The starting design was a 126-residue nanobody, modelled with its CDR1 and CDR3 loops lying against a PDZ domain-containing protein from Tenuibacillus multivorans.

Target sequence: MAFGTYQFMTNLKRVLEDGEDLRPTFWKSWLGFSHSSVRVEKGSKVRGIKEGTPAEKAGIDKGDVITGVNGKQVESFQDLERMITTSEVGEILTLTIDRNGTEGDVRCETVPYPVEYRKKVEW

Starting nanobody: QVQLQESGGGLVQAGGSLTLSCAVSGLIFIIDAVGWFRQAPGKEREFVAAIRLGSGSTYYTDSVKGRFTISRDNAKNTVFLQMNSLKPEDTAVYYCAARSPFFGDDVDEEEDYQYWGQGTQVTVSS

The predicted pose of the binder on its target:
């Protein structure tokens, strides 16, 4: 946390001053779903899916629990978020999904992380 | 990645006022809302109020409307909960929480908040 937070704060300063896109630095990729590990023992539960995204096209559904990425176990929200956002844009990720007690794999191609969350913010 | 620290809790008489603060630090550009939740002894944690950081829109549970006001200070990355006309029923541990971007408008769903403070006790005596 501390080391990654320090590097992030340094890069944020450059983005706010220069208008640089952070995609090449930290936040490359996204699949189009939001997720949370609140009250989830292992994995991260899909809370929302944005229209027109790889997640929607792959049939990922609200309530799915993501338990793995490319065969690696997902323990929490932070784990899943890191695995997706640090992947290369256009990389195909294999997600292991638990849907109502039934486990299966879904393949999704990543897209760029949305610009609005990487640019200068009012905060 | 995002840290939240509540302050401003304490003991106050019924009818009194109290201001809670939630200092937000870390990767603050990855959140889209800050909310306040509370948990009374022996009860489930419940939604109190939230503010969306982009639009500034505010949301309140019915039992606090007209008495509580959520606001923010952009210069200090701080969200406030002004609590007026306090009642003994408002006694609880109050938590601030932050949510990553979601595709719905339902800011009152606790399960959508990934980052939580440690809580601050508010006690309203009769």
């Amino acid at each position: 946390m501390a080391f990654g937070t320090y590097q992030f704060m340094t890069n944020l300063k450059r983005v706010l001053e220069d208008g640089e896109d952070l995609r090449p630095t930290f936040w490359k990729s996204w699949l189009g779903f939001s997720h949370s590990s609140v009250r989830v023992e292992k994995g991260s539960k899909v809370r929302g899916i944005k229209e027109g995204t790889p997640a929607e096209k792959a049939g990922i559904d609200k309530g799915d629990v993501i338990t793995g990425v490319n065969g690696k176990q997902v323990e929490s929200f932070q784990d899943l978020e890191r695995m997706i956002t640090t992947s290369e844009v256009g990389e195909i990720l294999t997600l292991t999904i638990d849907r109502n007690g039934t486990e299966g794999d879904v393949r999704c191609e990543t897209v760029p992380y949305p610009v609005e969350y990487r640019k200068k913010v009012e905060w | 990645q995002v840290q939240l620290q509540e302050s401003g809790g304490g003991l106050v008489q019924a009818g009194g006022s109290l201001t809670l603060s939630c200092a937000v630090s870390g990767l603050i550009f990855i959140i889209d809302a800050v909310g306040w939740f509370r948990q009374a002894p022996g009860k489930e944690r419940e939604f109190v109020a939230a503010i969306r950081l982009g639009s500034g829109s505010t949301y309140y549970t019915d039992s606090v409307k007209g008495r509580f006001t959520i606001s923010r200070d952009n210069a200090k990355n701080t969200v406030f909960l002004q609590m007026n006309s306090l009642k003994p029923e408002d006694t609880a541990v109050y938590y601030c929480a932050a949510r990553s971007p979601f595709f719905g408008d339902d800011v009152d769903e606790e399960e959508d908040y990934q980052y939580w403070g440690q809580g601050t006790q508010v006690t309203v005596s009769s």

All structures and binding effects here were inferred by computation, not observed. Numbering runs sequentially along each chain, without an antibody scheme.

In the nanobody's CDR1, L27, F29 and I30 gathered around target W27, while I28 joined CDR2 and framework residues around target W123. In CDR3, F103 lay across a patch including target W30, F33 and I49, and Q114 and Y115 rested on target F77. The loop's acidic stretch, E110 to D112, paired with target R39 and R47.

The first variant was E110→L, at a CDR3 glutamate that formed a salt bridge with target R39. Following this mutation, the complex showed improved predicted binding, and the variant became the parent sequence. The leucine only grazed target V38 and R39, so new contacts hardly explained the gain. Possibly the salt bridge had not repaid the cost of stripping water from the glutamate.

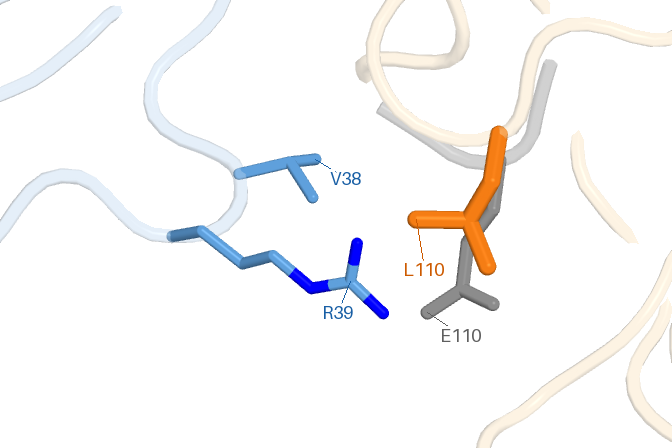
E110→L is shown near target V38 and R39, with the old side chain gray, the new one orange and target residues blue. Only one of the repeated predictions is pictured each time, with dashes for its possible hydrogen bonds; the text counts only contacts that most of the models share.

S100→H replaced a CDR3 serine that had no lasting contact with the target. The computed verdict was reduced binding, and the parent sequence stayed. The histidine reached target F77 and E81, but binder F103 lost its packing against target G32, F33 and S34. In this setting, the larger side chain may have cost more elsewhere in the loop than it gained locally.

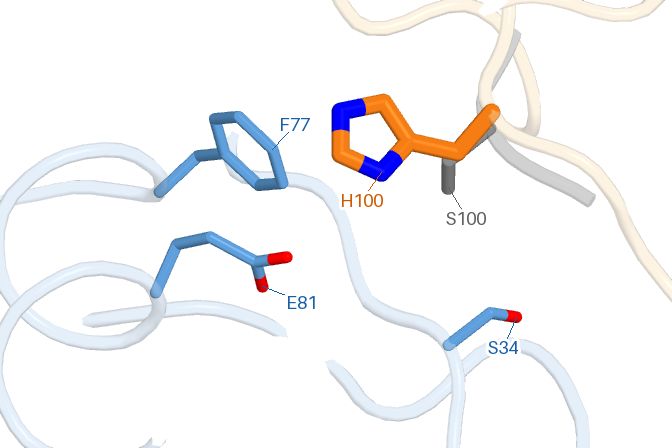
S100→H is shown with target S34, F77 and E81.

In CDR1, I31→P changed an isoleucine that only brushed target V121. This form was predicted to perform far better than the parent sequence and was carried forward. The proline settled against target W123 and the pose shifted. Binder L27 gained contact with target K119, while binder I28 met target W27 and formed a backbone hydrogen bond with K119. Some packing was lost, including binder I30 against target W27. Proline restricts the backbone, and it plausibly held CDR1 in a shape suited to the target's C-terminal stretch.

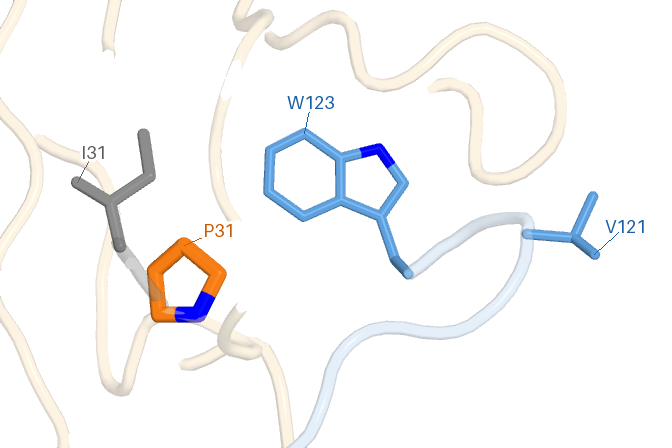
I31→P is shown with target V121 and W123.

S100→H + F102→N altered a serine that now lightly touched target S34 and a phenylalanine that leaned on target R47. The pair made for a better binder in the model and joined the parent sequence. H100 lay against target W27 and F77, and N102 hydrogen-bonded to target S34, which binder F103 no longer covered. In CDR1, L27 gained target W123 and I30 gained target Y117. Histidine alone had been unfavorable earlier, so its effect may have depended on N102 or P31, or the asparagine may have outweighed it. Neither mutation could be credited separately.

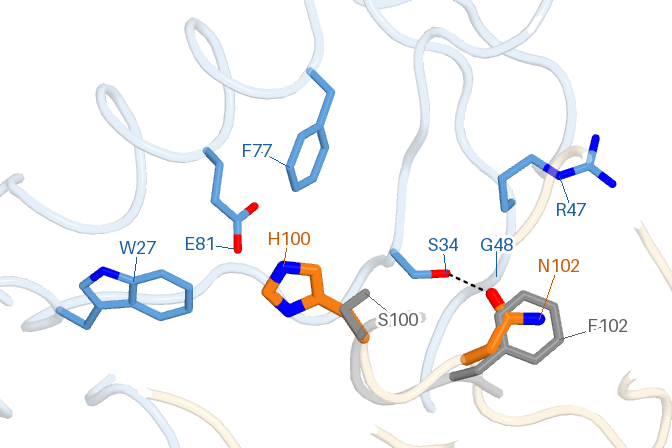
S100→H + F102→N is shown with target W27, S34, R47, G48, F77 and E81.

H100→P exchanged the histidine lying against target W27 and F77. As modelled, it appeared to impair binding severely and was dropped. Proline retained only F77. Although binder Q114 gained hydrogen bonds, N102 lost its bond to target S34, and binder L27 and P31 left target W123. A backbone constraint here probably distorted CDR3, with effects reaching CDR1.

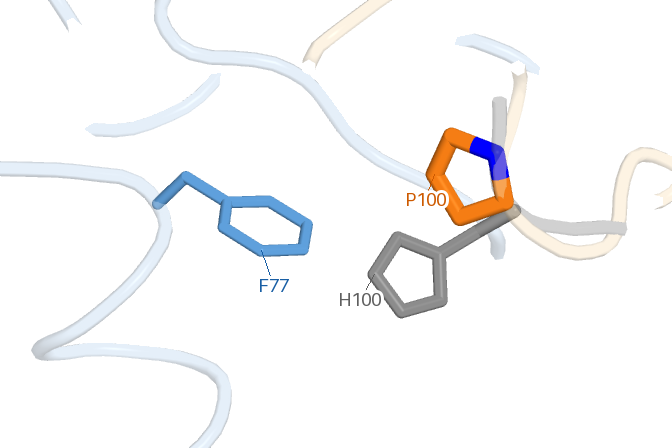
H100→P is shown with target F77, the old binder laid onto the new pose.

N102→Q lengthened the side chain that hydrogen-bonded to target S34. Following the change, predicted binding was greatly impaired, so asparagine stayed. Glutamine still bonded to S34, but binder I30 and F103 lost packing against target Y117, and binder L27 lost W123. Keeping that bond with an extra methylene may have pushed the surrounding loops out of place.

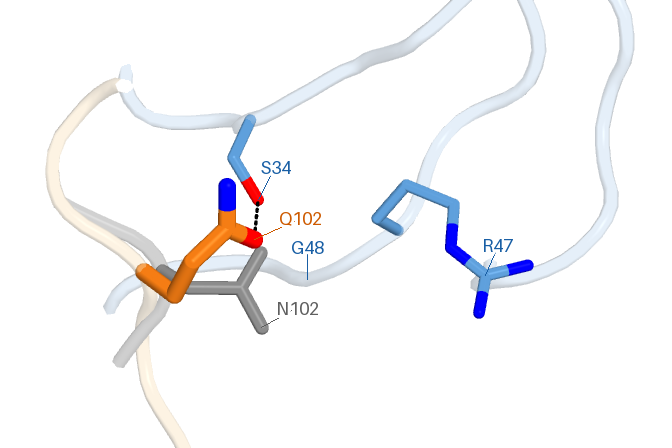
N102→Q is shown with target S34, R47 and G48.

H100→Y put a larger ring in place of the histidine that touched target W27 and F77. The verdict was sharply reduced predicted binding, and the mutation was discarded. Tyrosine found no stable contact with the target. Aromatic character was evidently insufficient, and the site may have been too tight for a phenol ring.

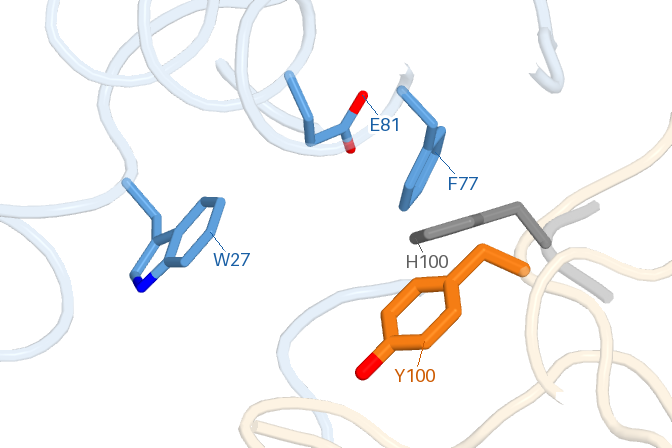
H100→Y is shown with target W27, F77 and E81.

F29→W enlarged a CDR1 aromatic that rested on target W27. The tryptophan form performed worse than the parent sequence in the model and was not kept. It still touched W27, but binder L27 and P31 both came away from target W123. The extra bulk seemed to unsettle CDR1 without finding a new partner.

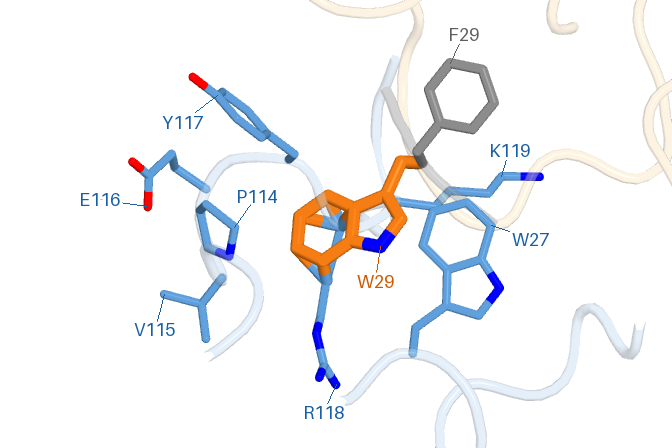
F29→W is shown with target W27 and the target stretch from P114 to K119.

H100→M + L110→A replaced the histidine against target W27 and F77 and the leucine that by now rested on target R39. Together they made for a much worse predicted binder and were set aside. Methionine kept both of the histidine's partners, alanine no longer reached the target, and binder I30 lost its packing against target Y117. Either the missing ring or the shortened side chain at 110 could have been responsible.

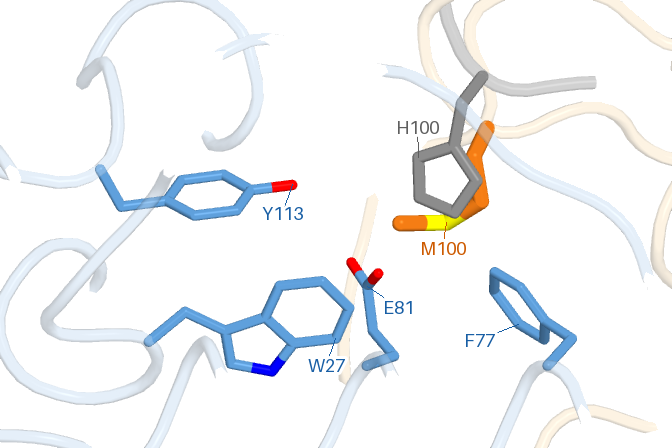
H100→M is shown with target W27, F77, E81 and Y113.

I30→L changed a CDR1 residue that lay against target Y117 and R118 and shared a backbone hydrogen bond with Y117. When modelled, it appeared to leave binding about the same, and the parent sequence was retained. The pose shifted and the side-chain packing disappeared, but the hydrogen bond survived. This suggested that the main chain mattered more here than the exact branching of the side chain.

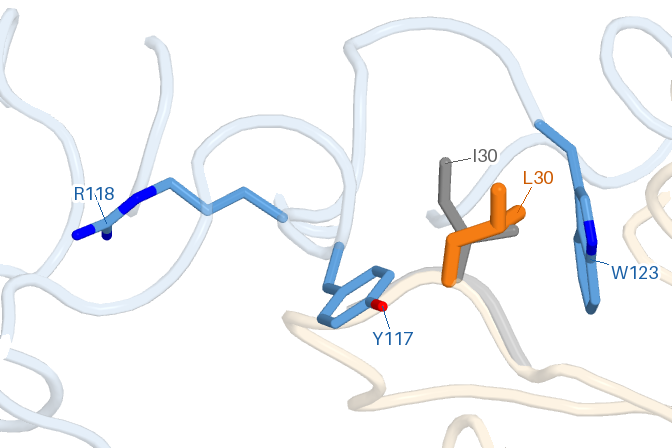
I30→L is shown with target Y117, R118 and W123, the old binder laid onto the new pose.

N102→Y swapped the asparagine bonded to target S34 for an aromatic residue. Afterward, the complex showed heavily impaired computed binding, and the variant was dropped. Tyrosine leaned on target R47, as the original phenylalanine had, and the S34 bond was gone. New contacts from binder H100 to target E81 and binder F103 to target S34 did not compensate. Together with the glutamine result, this pointed to a need for both short length and hydrogen bonding.

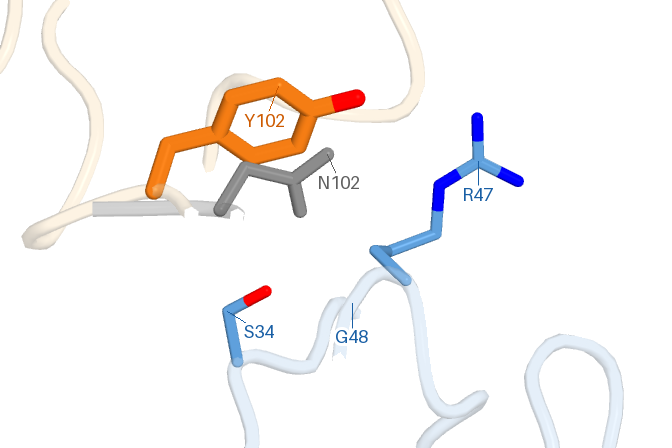
N102→Y is shown with target S34, R47 and G48.

I30→V + Y113→E shortened the isoleucine held against target Y117 and R118 and replaced a CDR3 tyrosine that skimmed target V38. The computed verdict was greatly reduced binding, and neither mutation was kept. The variant could not be placed reliably on the target, so contacts offered no explanation. Another negative charge beside binder E111 and D112 might have disturbed the loop, but the valine could not be excluded.

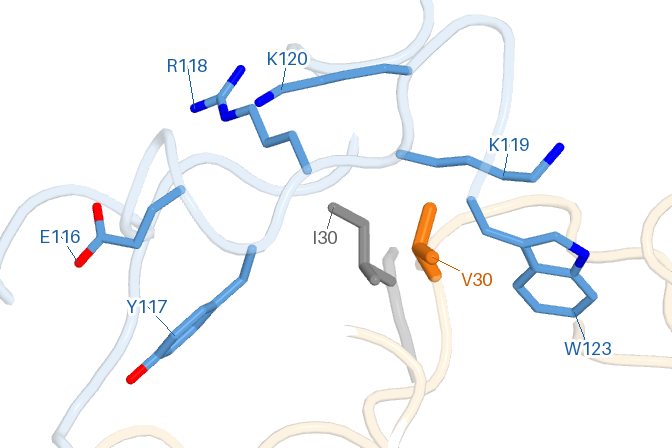
I30→V is shown with target E116 to K120 and W123, the variant laid onto the earlier design's pose.

Y113→R + Q114→L changed the same tyrosine near target V38, along with a glutamine that hydrogen-bonded to the backbone of target H35 and touched target S36 and F77. This form was predicted to perform far worse than the parent sequence, which stayed. No trustworthy pose emerged. A leucine side chain cannot make the glutamine's hydrogen bond, and the tyrosine may have supported the loop's fold, but these possibilities were not separated.

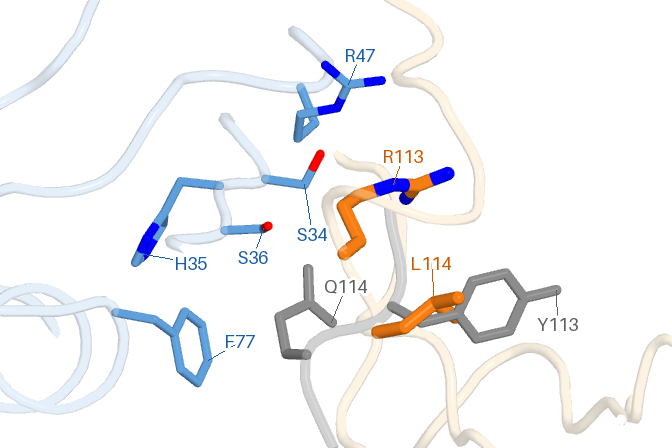
Y113→R + Q114→L is shown with target S34, H35, S36, R47 and F77, the variant laid onto the earlier design's pose.

H100→K + P101→I replaced the histidine on target W27 and F77 and the neighboring proline on target Y117. The combination made for a far worse binder in the model and was rejected. Lysine formed a salt bridge with target E81, isoleucine kept Y117, and binder V79 met target W123. However, binder I28 and I30 lost their backbone hydrogen bonds to target K119 and Y117. The new charge pair probably could not offset losing both the histidine's packing and the CDR1 backbone pairing.

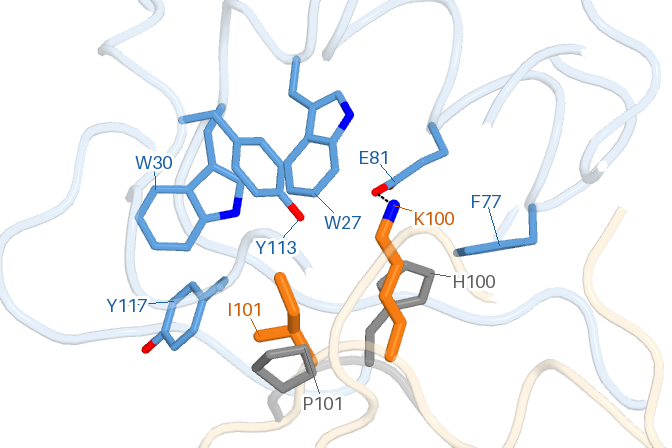
H100→K + P101→I is shown with target W27, W30, F77, E81, Y113 and Y117.

L27→I + P31→G altered a leucine touching target K119 and W123 and the proline that also met W123. Modelled together, they appeared to impair binding and were not adopted. Neither new residue held a contact, and the pose shifted. The backbone hydrogen bonds of binder I28 and I30 were lost, and binder H100 left target W27. Glycine's flexibility, isoleucine's branching near the backbone, or both may have loosened CDR1.

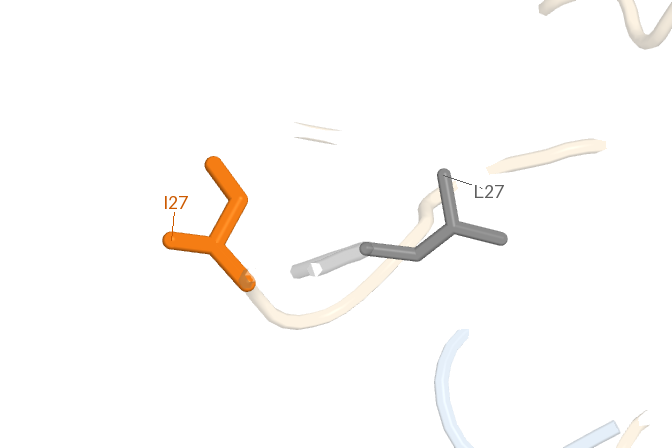
L27→I is shown with the old binder laid onto the new pose and no target residue close enough to draw.

The best design overall was I31→P + S100→H + F102→N + E110→L. It was predicted to bind far better than the starting nanobody, with a confidently modelled interface.

Final nanobody: QVQLQESGGGLVQAGGSLTLSCAVSGLIFIPDAVGWFRQAPGKEREFVAAIRLGSGSTYYTDSVKGRFTISRDNAKNTVFLQMNSLKPEDTAVYYCAARHPNFGDDVDELEDYQYWGQGTQVTVSS

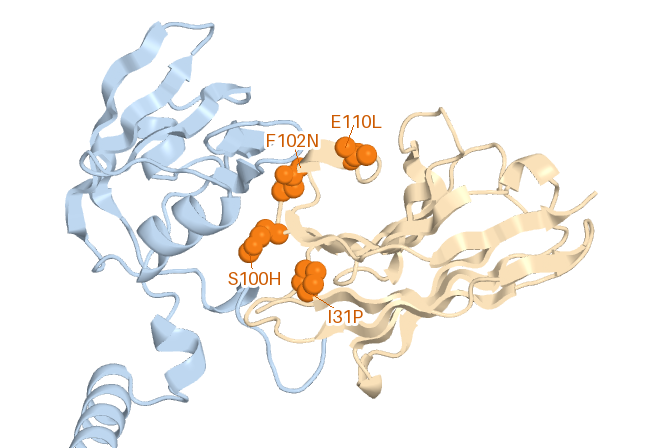
The whole final complex is shown with the target pale blue, the binder pale orange and the side chains that differ from the start as orange spheres.

The predictions favored a binder whose CDR1 paired its backbone, at positions 28 and 30, with target K119 and Y117. Proline at 31 gave the clearest single gain, joining binder V24, L27, L53, N74 and N77 around target W123. Against target W27, phenylalanine suited binder position 29 better than tryptophan, while position 30 accepted isoleucine or leucine.

In CDR3, the favored combination was histidine at 100 against target W27 and F77, a short amide at 102 bonded to target S34, and leucine rather than glutamate at 110 beside target R39, which paired with framework E44 in the final model. Binder F103 covered the target's W30, F33 and I49 patch, binder E111 and D112 paired with target R47, and binder Q114 bonded to the target H35 backbone, although none of these was tested alone. The predictions argued against longer or aromatic residues at 102, proline or tyrosine at 100, and changes that pulled CDR1 away from the target's C-terminal stretch, even when they added a hydrogen bond or salt bridge elsewhere.